Mutating a nanobody against a DUF4276 family protein

Our target is a DUF4276 family protein from Bacteroidota.

Target sequence: MNDNTIIGVISEGPADRAVITNVLKCTLGIDDANIRALLPINKTDETDRARIKGNDEFGGWSSVKNECIEKKIINQFLAIDGQDFIIIHLDTAEASQYGVLRIPEKNDNYAVNLRELVVEIIDGWLENQEVIDSTLHAVAVEEIDAWLLTIYDVGKDSCKSTDPKKKLGFILGKNQINSTSDYDNYLKLSKPFSKPKEVKRNKFSDFNASLKEFINEVITKTKS

Starting nanobody, numbered sequentially along the chain: QVQLQESGGGLVQPGGSLRLSCAASGLIATSNFMSWYRQAPGKERELVATTASRRDVAQYADSVKGRFTISRDNAKNTVSLQMNSLKPEDTAVYYCNLRTFSSSSDTDYWGQGTQVTVSS

Predicted starting complex, target first:
Amino acid sequence: MNDNTIIGVISEGPADRAVITNVLKCTLGIDDANIRALLPINKTDETDRARIKGNDEFGGWSSVKNECIEKKIINQFLAIDGQDFIIIHLDTAEASQYGVLRIPEKNDNYAVNLRELVVEIIDGWLENQEVIDSTLHAVAVEEIDAWLLTIYDVGKDSCKSTDPKKKLGFILGKNQINSTSDYDNYLKLSKPFSKPKEVKRNKFSDFNASLKEFINEVITKTKS
Amino acid sequence: QVQLQESGGGLVQPGGSLRLSCAASGLIATSNFMSWYRQAPGKERELVATTASRRDVAQYADSVKGRFTISRDNAKNTVSLQMNSLKPEDTAVYYCNLRTFSSSSDTDYWGQGTQVTVSS
Repeated sequence: MNDNTIIGVISEGPADRAVITNVLKCTLGIDDANIRALLPINKTDETDRARIKGNDEFGGWSSVKNECIEKKIINQFLAIDGQDFIIIHLDTAEASQYGVLRIPEKNDNYAVNLRELVVEIIDGWLENQEVIDSTLHAVAVEEIDAWLLTIYDVGKDSCKSTDPKKKLGFILGKNQINSTSDYDNYLKLSKPFSKPKEVKRNKFSDFNASLKEFINEVITKTKS
Repeated sequence: QVQLQESGGGLVQPGGSLRLSCAASGLIATSNFMSWYRQAPGKERELVATTASRRDVAQYADSVKGRFTISRDNAKNTVSLQMNSLKPEDTAVYYCNLRTFSSSSDTDYWGQGTQVTVSS
């Protein structure tokens, strides 16, 4: 019963988690209460703000890397019955910085190839096979904003967008829609991902292969 | 202690083929990249081809795409580079590399290199 499944999310930022949350709600048939923020640290942990600022010097991906290596939060979460899966999110815009040796050619396989290289790296950080088996990879090609473009830039493959955040801001601004990159706004912007009728009608994942691959992995690992 | 053993270099005429092989031994992390680099005299070492251990993905330098093929046998921890349609510009020392992603930093292991010479 999906009502009792709790999924932990480790993401580069809160806006990324908001988008992932809406994707999971439709894909798994669960609600917000079943999706737990593991990293970044919640606002109520303000005493950790100095540590968060240090991670900002290395980028959001460095916080994700450090937790994948140390696994302190991951291991505490997975030790509890009913907490069987975690999401690890990375944007690929900085993939060269965290270990991809060569960025793939921007052909029809670009997003799949780049995602596969990043998944290899994440699993290398995790190292432990039981943790790897419990991991779902929300690798966004090339930013989570490119997933949102499947909603707002209809009919266009967003994987090859040079600057997805800037393009999204332009499209939203043209329609007088707030483009602020925070949790609450991205939860609103990504709402269509949570709606089964919208997903079935619009087939958002046909327009970003990294979104499709994430959804396929979620289905394969959680529903088999 | 990872050790890399390269083989297959040599002298070949333009248009010819060679197959390089690299066997990795020791305690090897299950997620890694195995790669071939090359360095011609007076030039910087450059990535030629790379492949992942768990994921079926390979990447190539533009200058070798379509002519070189990297392949991997995970059971033997061996990577090969099939080099076809060789040109004088491919003349270099070819190095096997293994990169792992563990603990606090990435670790690179290098082979000794094998000379490939393409000349008439």

All the structures and binding outcomes here are computed predictions, not measurements.

1. After R54→Q, the binder likely binds tighter. In CDR2, the arginine rests against target E120, hydrogen-bonds to it through the backbone, and also bonds to target Q129. Glutamine keeps the hold on E120 and gives up Q129, so the contacts alone don't explain the gain. This mutant becomes the reference, the design we build on and compare against.

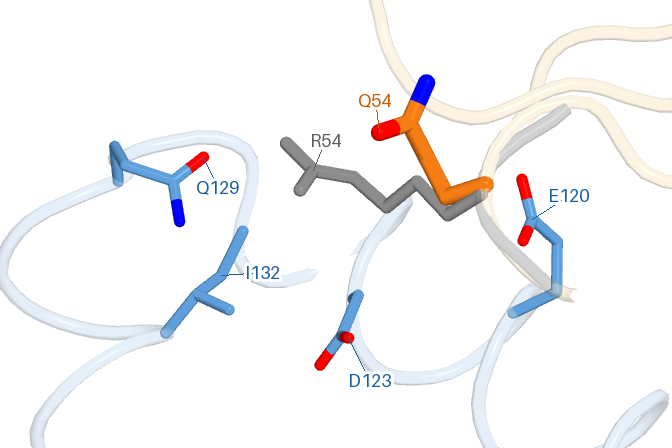
R54→Q near target E120, D123 and Q129, with the old side chain gray, the new one orange and target residues blue. Dashes in these pictures mark polar contacts in a single prediction; the text follows the consensus of the predictions, so the two can differ.

2. S103→A, in CDR3, has a neutral predicted influence on binding. Serine and alanine both just graze target I69, which suggests that the hydroxyl contributes little. We keep the reference.

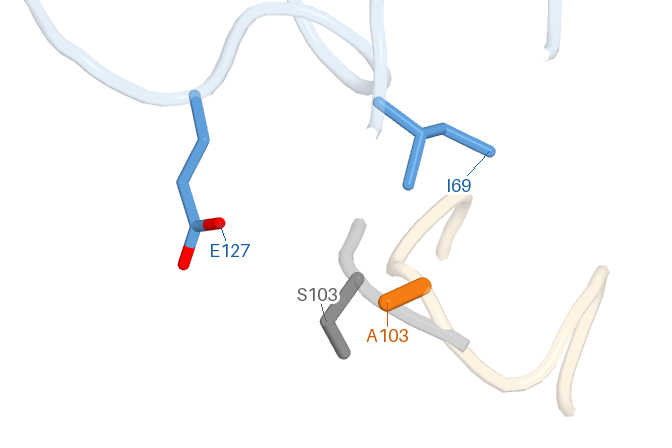
S103→A beside target I69 and E127.

3. Looking at T30→R, in CDR1, the predicted verdict is neutral. Threonine has no lasting contact, whereas arginine reaches target Q129 and hydrogen-bonds to it. Elsewhere, binder S104 gains a backbone bond to target K65, while binder S53 loses a hydrogen bond to target E120. These changes may offset each other, and the mutation is not carried forward.

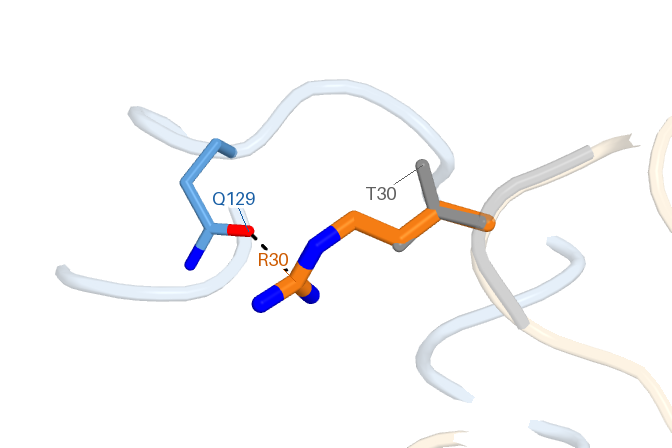
T30→R with target Q129.

4. After A52→Y, the binder likely binds far more loosely. This CDR2 alanine sits against target E120, on a helix. The mutant cannot be placed reliably on the target, so we have no new contacts to inspect. Plausibly, a space that suits a methyl group cannot take an aromatic ring. Alanine stays.

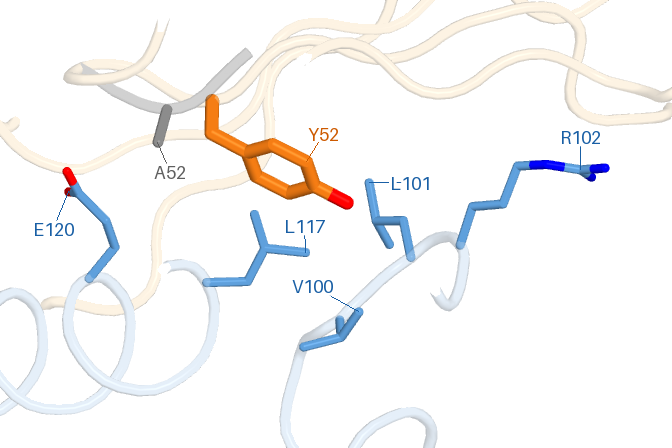
A52→Y among target L101, L117 and E120.

5. S102→R, in the binder's CDR3, is predicted to disfavor binding. Serine has no stable partner, and arginine only brushes target I69, while binder S104 picks up a backbone bond to target K65. Nothing in these contacts accounts for the loss. The reference is unchanged.

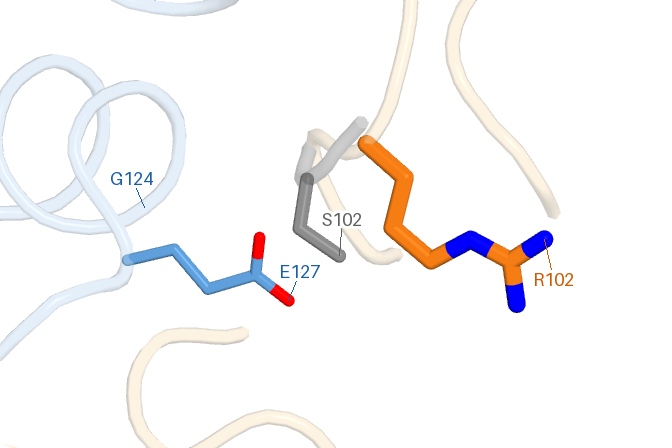
S102→R near target G124 and E127.

6. For R99→E, also in CDR3, the computed verdict is strongly unfavorable. Arginine lies against target L101, and with glutamate no dependable bound arrangement emerges. Shortening the side chain may cost that contact, and a negative charge may be unwelcome on a target surface already rich in glutamates. We retain arginine.

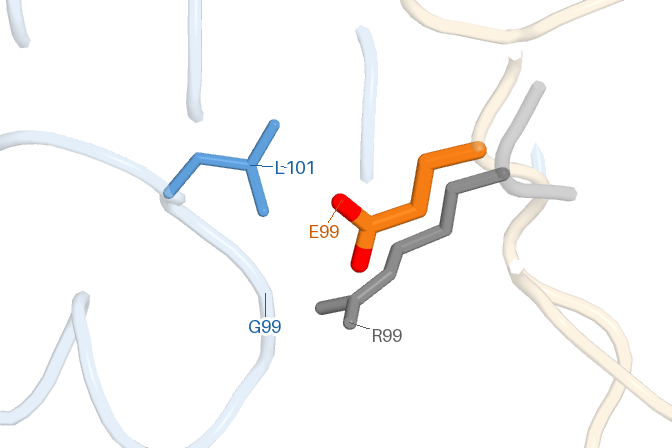
R99→E beside target G99 and L101.

7. After S35→L, in CDR1, the binder likely binds much more loosely. Either residue only skims target L101, but other contacts shift. Binder F33 loses L101, and binder Q59 leaves target P104 while gaining a hydrogen bond to the backbone of target R102. The larger leucine may crowd its neighbors out of position. Serine stays.

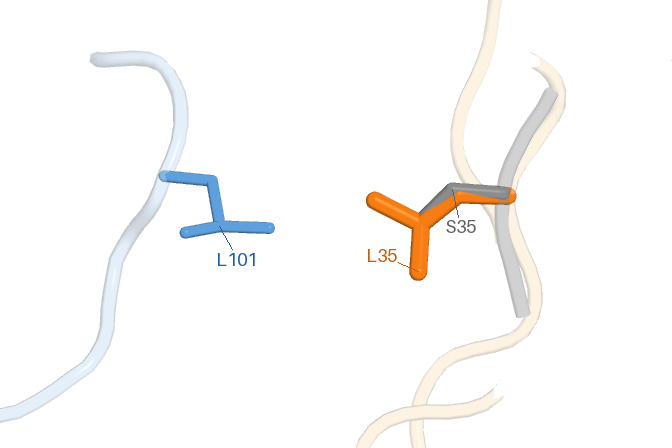
S35→L with target L101.

8. R55→S, within CDR2, is expected to disfavor binding strongly. Arginine stretches along target E116, V119 and E120, with a salt bridge to E116 and a backbone hydrogen bond to E120. Serine merely rests against E116. Binder A52 also loses target E120, and binder Q59 loses target L117. Both length and positive charge probably matter on this acidic helix, and we keep R55.

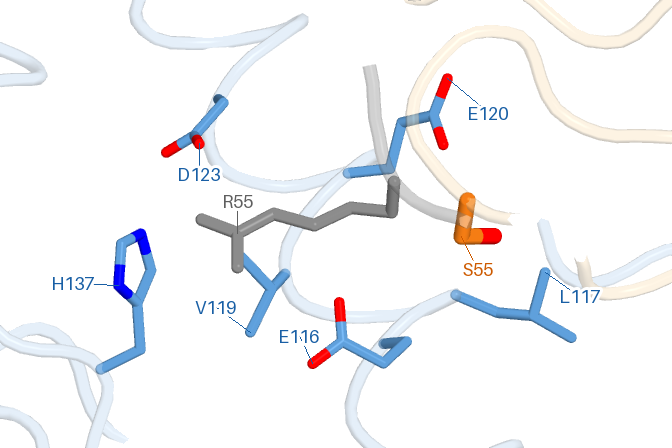
R55→S alongside target E116, V119 and E120.

9. Looking at F33→Y/S53→K/Q59→V, the predicted verdict is favorable. In CDR1, tyrosine preserves the ring's contacts with target L101, L117, E120 and I121, and adds a hydrogen bond to the L117 backbone. In CDR2, lysine keeps the backbone bond to target E120 but loses serine's additional bond there. Valine touches target P104, letting go of R102 and L117. Binder S31 also settles against target E120. This mutant alone cannot tell us which mutation helps, and all three pass into the new reference.

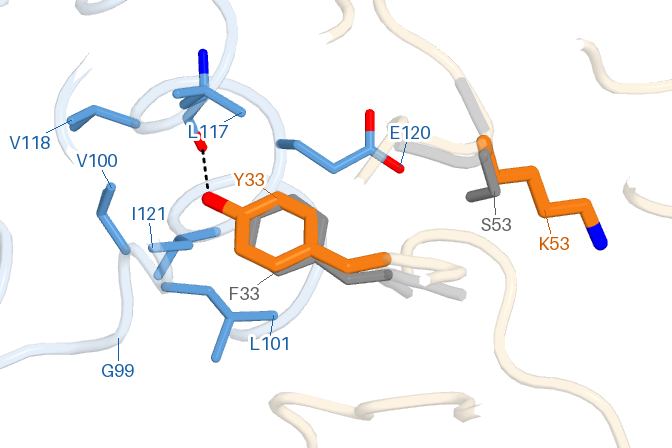
F33→Y/S53→K among target L101, L117, E120 and I121.

10. After K53→A, the binder likely binds as before. The backbone bond to target E120 survives, and changes elsewhere are mixed: binder S31 bonds to the backbone of target G124 and binder V59 meets target L117, but binder D62 approaches the like-charged target E105. The lysine side chain seems dispensable, although it remains in the reference.

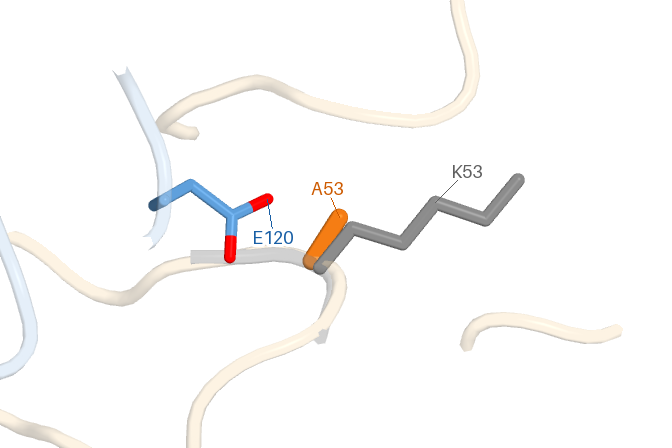
K53→A next to target E120.

11. Y33→F/V59→Q/S103→A is predicted to disfavor binding. Phenylalanine drops the hydrogen bond to target L117, glutamine regains target R102 and L117, and alanine only grazes target I69, where the reference's serine now makes real contact. In the framework, binder L47 loses target R102, and binder K65 comes near that same positive residue. We cannot yet assign the loss to any one mutation, and none is kept.

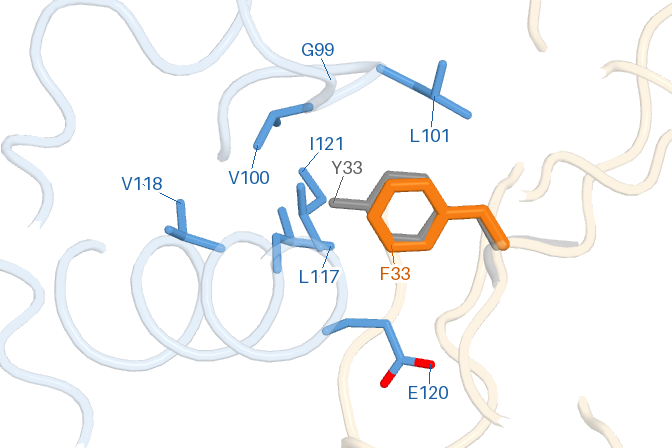
Y33→F among target L101, L117 and I121.

12. For Y33→F/K53→A/S103→A, the computed verdict is neutral. Again the bond to target L117 disappears and the contact with target I69 fades, while alanine 53 keeps the backbone bond to target E120. This time binder V59 is still present, and it also touches target R102. Since K53→A alone is neutral, comparison with the previous mutant suggests that valine at 59 matters more than the tyrosine hydroxyl. The reference stands.

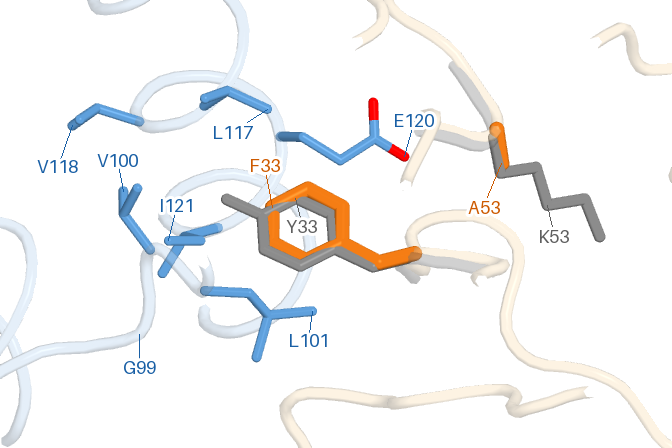
Y33→F/K53→A with target L101, L117, E120 and I121.

13. After S103→A alone, on the present reference, the binder likely binds as before. Serine's firmer contact with target I69 becomes a light touch on I69 and E127. As in the second mutant, this part of CDR3 appears to accept either small residue. We leave serine in place.

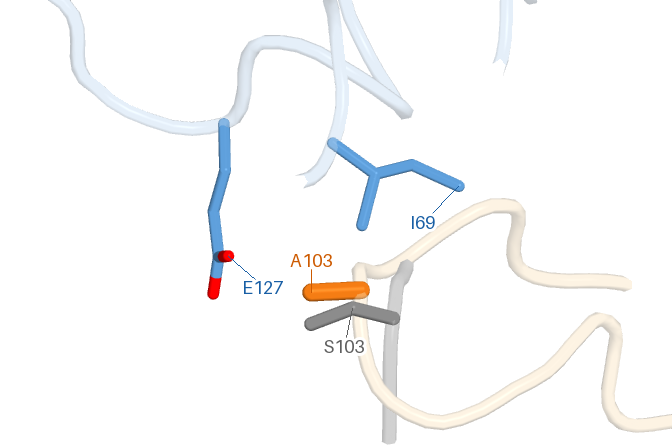
S103→A near target I69 and E127.

14. S105→G, in CDR3, has a neutral modelled influence on binding. Neither residue engages the target persistently. Elsewhere, binder S31 and R99 bond to the backbones of target G124 and G99, respectively, and binder V59 meets target R102, while binder D62 loses its salt bridge to that arginine. These shifts may balance out, and the mutation is not kept.

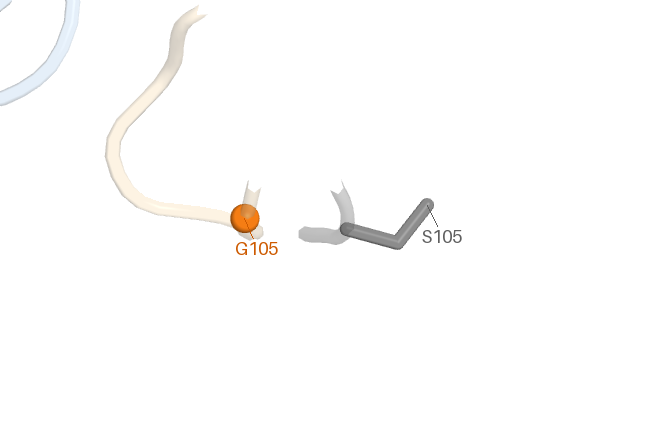
S105→G, with no target residue close enough to draw.

15. Looking at N32→I/S35→N/F101→V, the predicted verdict is strongly unfavorable. In CDR1, position 32 keeps its backbone bond to target E120, and position 35 still just brushes target L101. In CDR3, valine retains target I121 and G124 but lacks phenylalanine's reach to E120. Despite new contacts from binder S31 and V59, the framework gives way: L47 loses target L101, and Y60 and D62 lose their bonds to target R102. The missing ring or another enlargement at 35 could be responsible, but this mutant isolates none of its mutations. We discard all three.

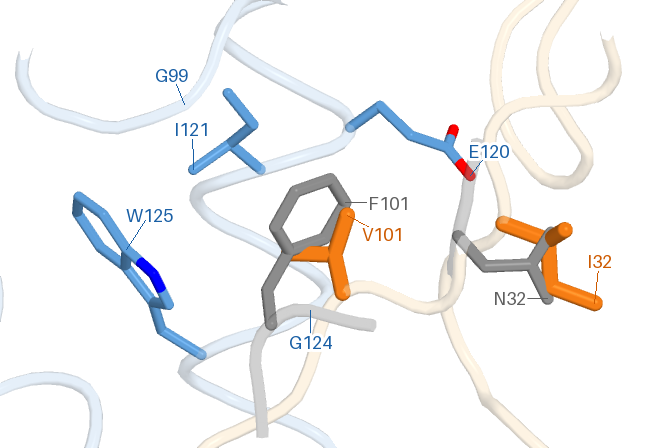
N32→I/F101→V near target E120, I121 and G124.

The best design overall is the ninth mutant, carrying F33→Y/S53→K/R54→Q/Q59→V, and it is predicted to bind far better than the starting nanobody.

Final sequence: QVQLQESGGGLVQPGGSLRLSCAASGLIATSNYMSWYRQAPGKERELVATTAKQRDVAVYADSVKGRFTISRDNAKNTVSLQMNSLKPEDTAVYYCNLRTFSSSSDTDYWGQGTQVTVSS

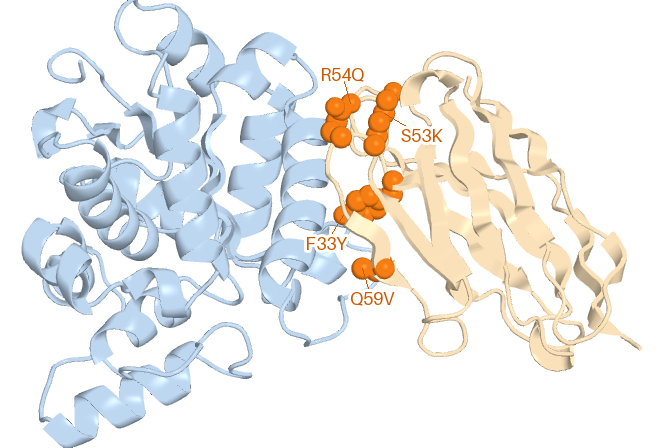
The final complex, with the target pale blue, the binder pale orange and the side chains that differ from the start as orange spheres.

So what does this target want? The predictions favor a binder that covers the target helix around E116 to G124 and the loop around L101 to E105. On the helix, they favor a long, positive arginine at binder position 55 facing target E116, a small residue at 52, and glutamine over arginine at 54. Binder positions 32 and 53 to 55 hold target E120 through backbone bonds, and 53 accepts lysine or alanine.

The favored designs cover target L101, L117 and I121 with an aromatic ring at binder position 33, where the hydroxyl appears optional, and they keep binder R99 against L101. Valine at 59 and phenylalanine at 101 also look preferable, though that evidence comes from combined mutations. Framework residues L47, Y60, D62 and K65 complete the modelled contact with the target loop.

The mutations tried at binder positions 30, 103 and 105 make little predicted difference. What the predictions tell us to avoid in the binder is added bulk at 52 or 35, a negative charge at 99, a short neutral side chain at 55, and arginine at 102.